Side-chain replacements in a minibinder against a bacterial isochorismate lyase

The target was a bacterial bifunctional isochorismate lyase/aryl carrier protein, possibly a single domain of it.

Target sequence: MPIPAITPYPMPQDLDRPAGGPSWRPDPRRAALLIHDMQRFFTRALPAGSSPTTTLLTNIARVRDAAGRHGMPVFYSAQPGGATRADRGLLHDLWGPGMRAVPEDRDIDPALAPRAGDVVIRKTRWSAFHGTGLAARLAAAGRDQLIVCGVFAHLGCLFTAADAFTRDIAPFLVADAVADFTPDEHRAALAFAARRFAVTPVTDRLLAALDEG

Starting binder sequence: MSEEDLEEVFEVLDEALKQMSDIDFRLLHIIEDFDPDEDGGVTLEYRFVDENGNEFSIVINLKEFGFTPEELRNYAIFAAAIDKFVKEYLKRKK

All structures and binding effects were predictions from scoring modelled interfaces, not measurements.

The first variant had leucine in place of the binder's Ile30 and Glu32, and glutamate in place of Asp83. Ile30 and Glu32, in the first strand, made backbone hydrogen bonds with target Asp118, Val120 and Arg122, while Glu32 and the helical Asp83 formed salt bridges with target Arg137. The variant was inferior to the start by the score. It had no reliable pose, perhaps because leucine could not pair with the arginine's charge.

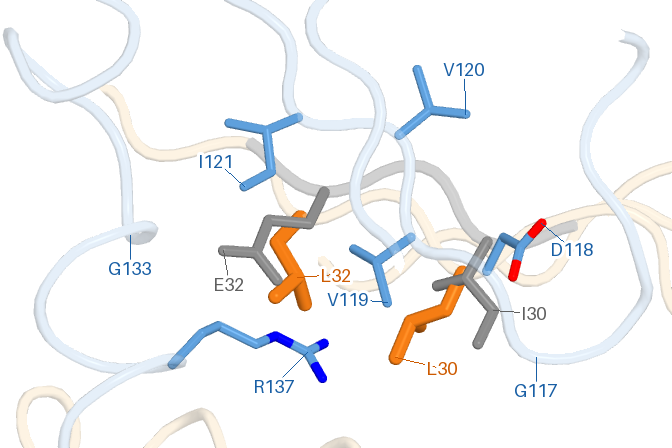
Leu30 and Leu32 overlaid on the starting pose near target Val119 and Arg137, with old side chains gray, new ones orange and target residues blue. These views use one predicted model apiece and draw its polar contacts as dashes; the description keeps to bonds found in a majority of the models.

Next came leucine in place of Ile31, which lay against target Arg122, and tryptophan in place of Tyr75, a loop residue that touched target Gly133 and Ala136 and hydrogen-bonded to Arg137. This pair was inferior by the score. Its placement was uncertain, and neither replacement could be singled out.

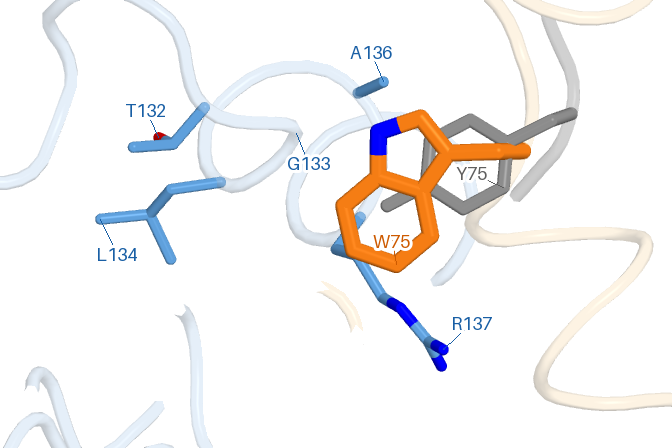
Trp75 overlaid on the starting pose near target Gly133, Ala136 and Arg137.

Another variant carried glutamine in place of Leu27, arginine in place of Ile31 and valine in place of Leu44. Besides the Ile31 contact with target Arg122, Leu27 had grazed target Ala116 and Gly117, and Leu44 target Arg137. The score marked it as inferior, and no dependable pose emerged. Repulsion between the new arginine and target Arg122 may have contributed.

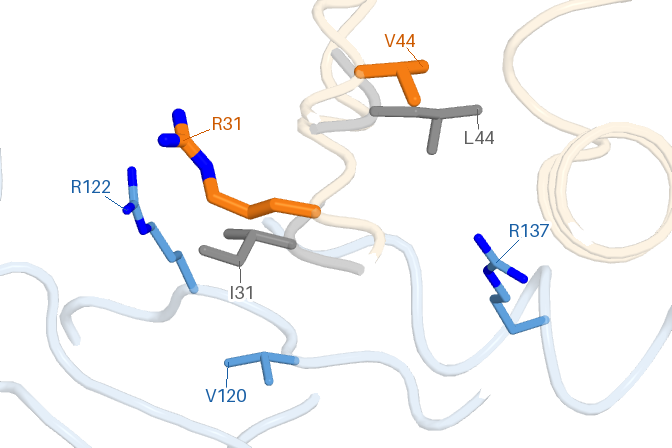
Arg31 and Val44 overlaid on the starting pose near target Arg122 and Arg137.

Leucine in place of Glu32, the strand residue paired with target Arg137, was then tested alone. It proved inferior by the score and left the pose uncertain. Leucine has the same backbone hydrogen-bonding groups, so the missing carboxylate was the likelier cause.

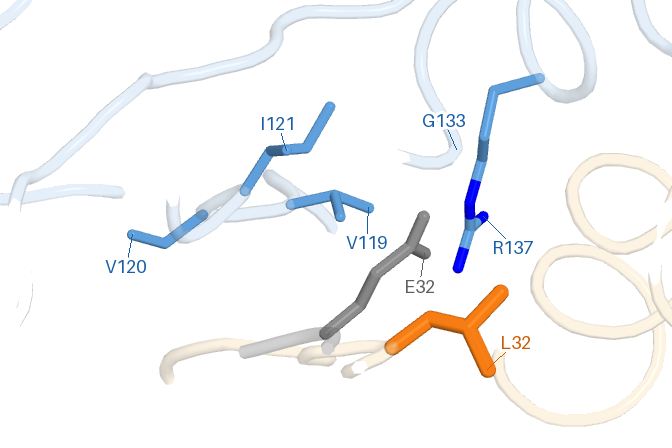
Leu32 overlaid on the starting pose near target Val120 and Arg137.

Alanine in place of Ile30 was combined with lysine in place of Ile31 and asparagine in place of Lys87. The old residues had met target Val119, Arg122 and, marginally, Gly117, respectively. The result was inferior by the score, with no trustworthy pose. Alanine would cover less of the valine, and lysine would put like charges together, but these effects were not separated.

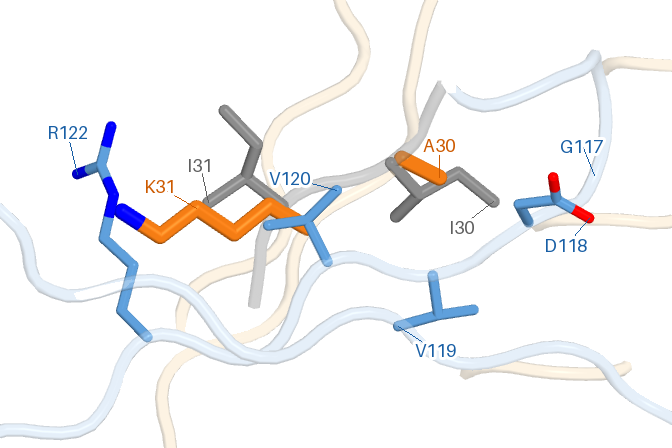
Ala30 and Lys31 overlaid on the starting pose near target Val119 and Arg122.

The next variant had phenylalanine in place of Ile30, beside target Val119, and aspartate in place of Glu45, a second-strand residue without a steady contact. By the score it was inferior. The binder could not be placed reliably; the ring may have been too bulky for the paired strands.

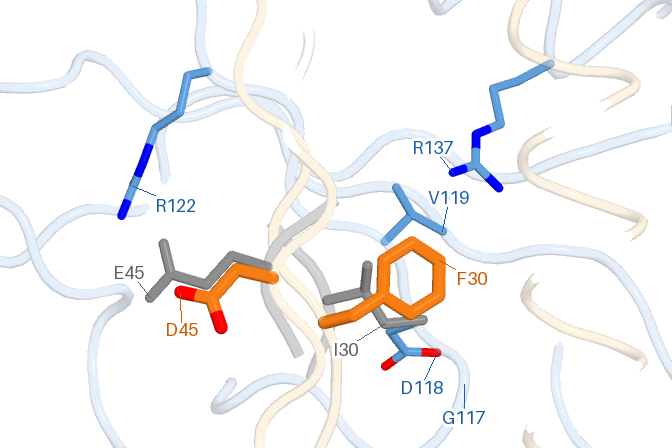
Phe30 and Asp45 with target Val119, Arg122 and Arg137.

Valine in place of Ile31, the neighbour of target Arg122, came with aspartate in place of Pro36, a loop residue with no lasting target contact. The variant was far superior by the score and became the best design so far. Val31 still lay against the arginine and Asp36 gained no partner, so the contacts did not explain the gain. Valine suits a strand, and aspartate may have eased the loop, but neither was tested alone.

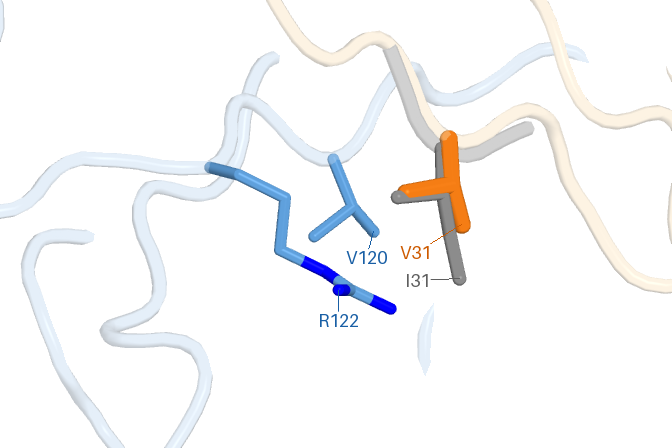
Val31 with target Val120 and Arg122.

On this background, leucine in place of Glu32, the partner of target Arg137, was paired with serine in place of Thr43, which had no steady contact. The score rated this far inferior. No reliable pose remained, consistent with a need for the salt bridge.

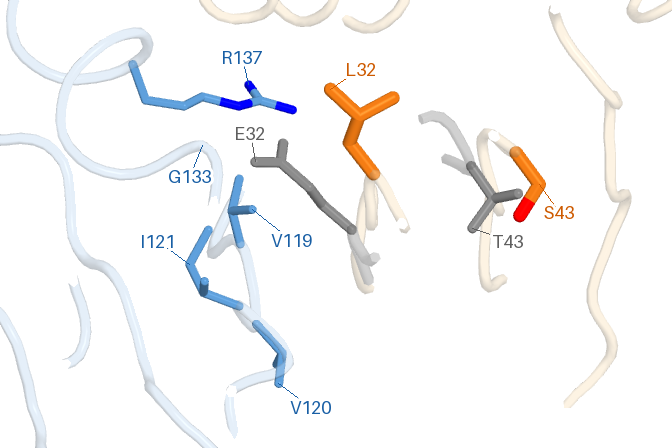
Leu32 overlaid on the earlier pose near target Ile121 and Arg137.

Proline in place of Tyr75 was tried with glutamate in place of Ala79. Tyr75 now touched target Gly133 and Ala136 and hydrogen-bonded to the Gly133 backbone, while Ala79, in the third helix, brushed target Arg137. The variant was inferior by the score. Neither new residue held a contact, and the binder's Asp83 lost its salt bridge and His29 its contact with target Val120. Binder Glu3 instead reached target Arg167, and Glu7 target Ala139 and Ala140, suggesting that the binder had shifted.

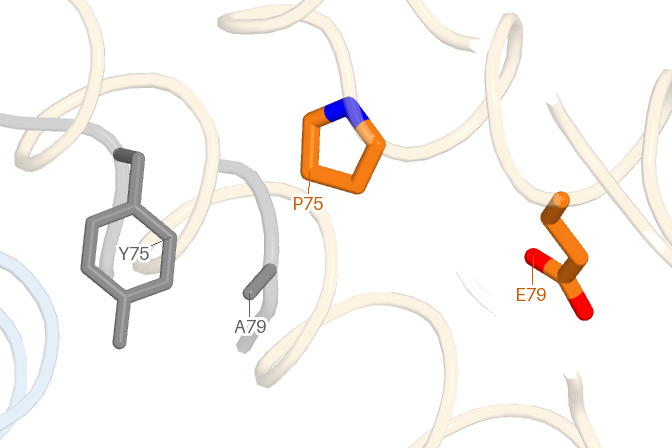
Pro75 and Glu79, with the old binder overlaid on the new pose and no target residue close enough to draw.

Leucine in place of Glu32 was then tested alone on the best design so far, where the glutamate still paired with target Arg137. It was far inferior by the score. The pose again became uncertain, showing that this loss did not require Ser43.

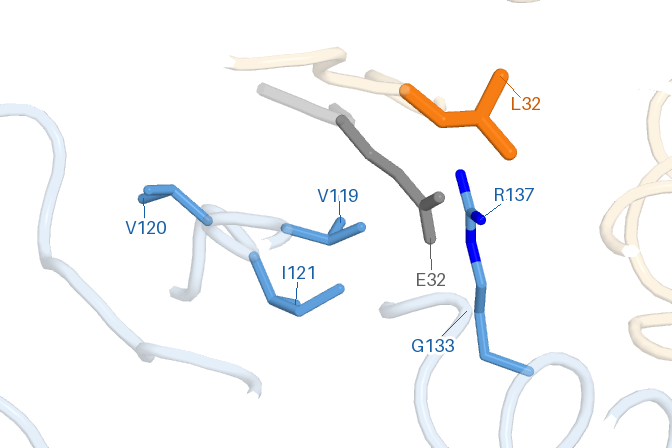
Leu32 overlaid on the earlier pose near target Val119, Ile121 and Arg137.

The following variant had leucine in place of Ile30, glycine in place of Ala76 and leucine in place of Ala79. These positions had touched target Val119, Ala136 and, lightly, Arg137. Superior by the score, it became the best design so far, and all three replacements were carried forward. Leu30 preserved the strand contacts, Gly76 only grazed the target, and Leu79 and Glu32 rested against target Arg137. Binder Tyr75 lost its contacts, while Arg73 gained a hydrogen bond to the target Gly131 backbone. Nonpolar cover for the aliphatic part of Arg137 plausibly helped, although no replacement was isolated.

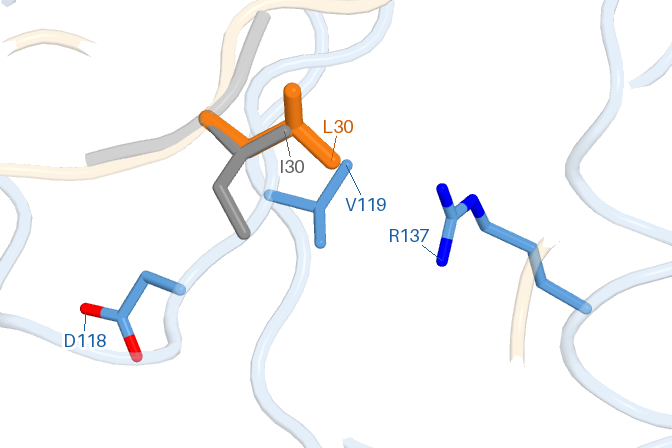
Leu30 with target Asp118, Val119 and Arg137.

Threonine in place of Glu32 was combined with serine in place of Phe34. Glu32 had contacted target Ile121 as well as Arg137, and Phe34 had covered target Thr132 and Gly133. By the score the variant was far inferior. It lacked a credible pose, probably because these short side chains supplied neither the charge nor the broad surface of the originals.

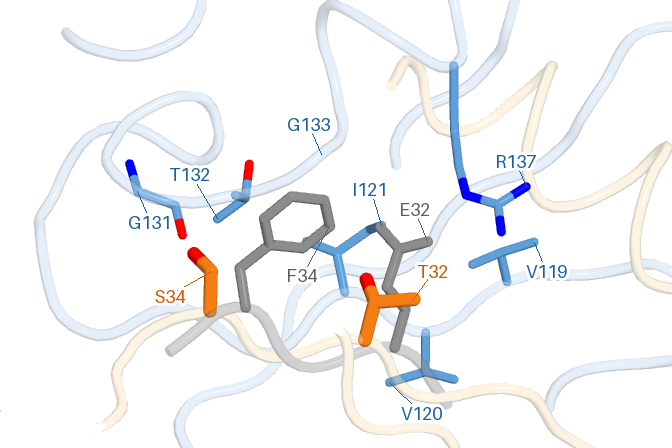
Thr32 and Ser34 overlaid on the earlier pose near target Thr132, Gly133 and Arg137.

Alanine in place of Phe34, the ring over target Thr132 and Gly133, was tested by itself. This too was far inferior by the score, with no dependable pose. Glycine leaves the backbone exposed, and a methyl group presumably could not cover that patch as a flat ring did.

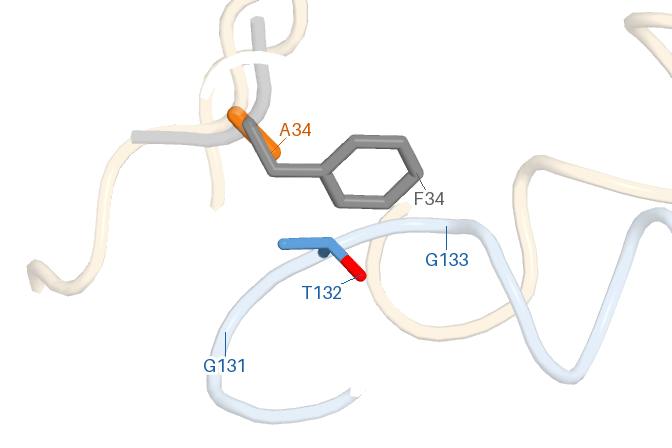
Ala34 overlaid on the earlier pose near target Gly131, Thr132 and Gly133.

Isoleucine in place of Leu30, beside target Val119, was tried with lysine in place of Glu32, beside target Arg137. The score placed the variant as far inferior, and its pose was uncertain. Isoleucine had been tolerated earlier, so charge reversal next to the arginine was the more probable cause.

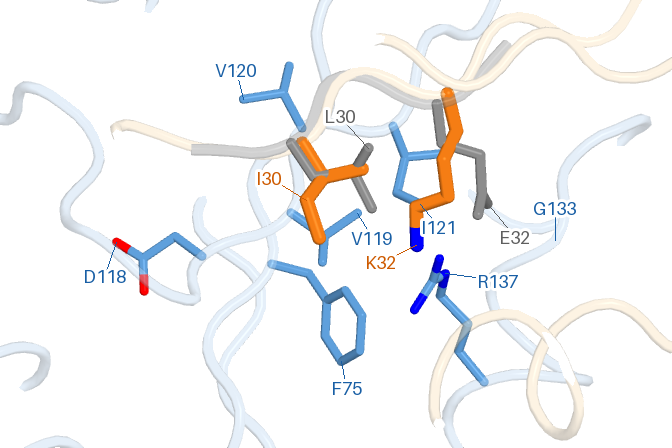
Ile30 and Lys32 overlaid on the earlier pose near target Val119 and Arg137.

Serine in place of Ile77 altered a third-helix residue that only brushed target Ala140. It was superior by the score and was kept in the best design so far. Ser77 made the same marginal contact, which left the improvement unexplained.

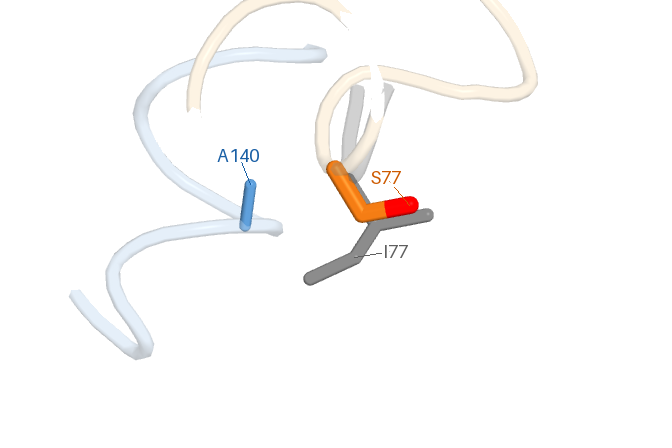
Ser77 with target Ala140.

Serine in place of Asp33 was then paired with methionine in place of Lys87. Asp33 lay against target Arg122, though without the salt bridge it had at the start, and Lys87 grazed target Gly117. The pair was superior by the score and gave the new best design so far. Both positions kept their contacts, and binder Leu27 settled against target Ala116. An acid at position 33 thus appeared dispensable, but credit could not be divided between the replacements.

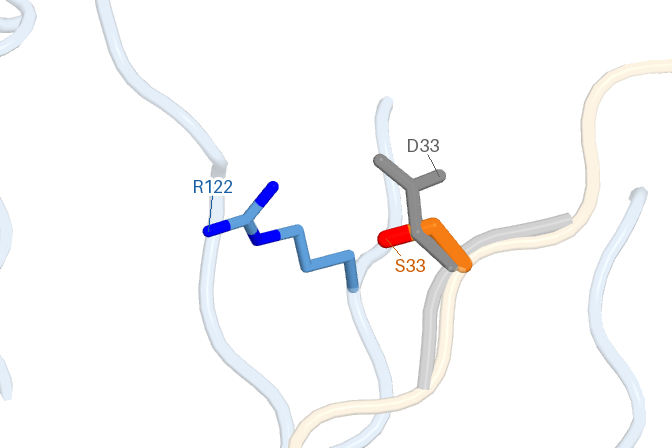
Ser33 with target Arg122.

A further variant had asparagine in place of Glu32 and glutamine in place of both Glu45 and Leu79. Glu32 and Leu79 had engaged target Arg137, and Glu45 by now formed a salt bridge with target Arg122. It came out far inferior by the score. No reliable pose was found, probably because neutral amides were poor substitutes for the charged partners of both arginines.

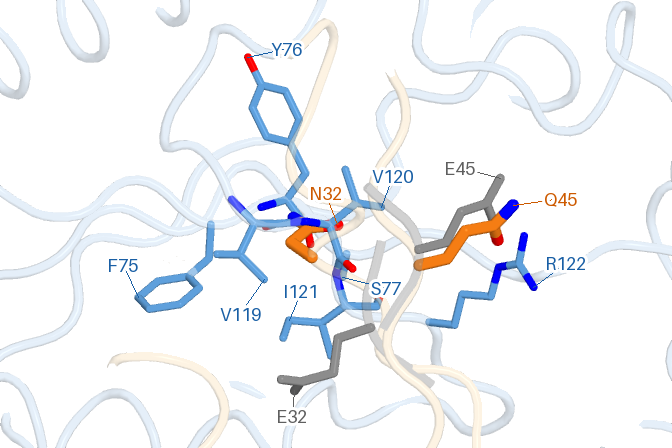
Asn32 and Gln45 overlaid on the earlier pose near target Ile121 and Arg122.

Tyrosine in place of Leu27 changed the strand residue resting on target Ala116. The variant was about equal by the score and was not adopted. Tyr27 made the same contact, suggesting that the larger side chain added little there.

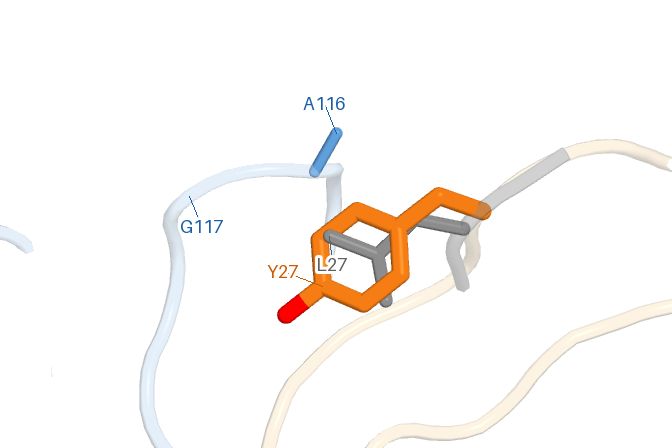
Tyr27 with target Ala116 and Gly117.

The overall best design carried Leu30, Val31, Ser33, Asp36, Gly76, Ser77, Leu79 and Met87. It was far superior to the start by the score, and its interface was predicted with confidence.

Final binder sequence: MSEEDLEEVFEVLDEALKQMSDIDFRLLHLVESFDDDEDGGVTLEYRFVDENGNEFSIVINLKEFGFTPEELRNYGSFLAAIDKFVMEYLKRKK

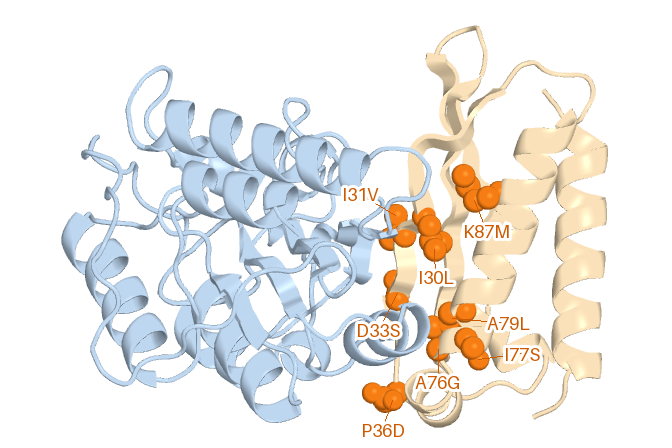
The final complex, with the target pale blue, the binder pale orange and side chains differing from the start as orange spheres.

The predictions favored a binder strand whose residues 28, 30 and 32 made backbone hydrogen bonds along target Ala116 to Arg122. The clearest side-chain needs were glutamate at 32, paired with target Arg137, and a large ring such as phenylalanine at 34, over target Thr132 and Gly133. Medium aliphatic residues suited positions 30 and 31, against target Val119, Val120 and Arg122. In the best model, binder Asp83 and Leu79 also engaged target Arg137, Glu45 paired with target Arg122, and Arg73 hydrogen-bonded to the backbone of target Gly131 and Thr132. Serine was favored at 77, while position 27 accepted leucine or tyrosine.

The predictions argued most strongly against removing the charge at 32 or shrinking the ring at 34. Positive residues at 31, alanine or phenylalanine at 30, and proline or tryptophan at 75 also appeared only in inferior variants, although always alongside other replacements.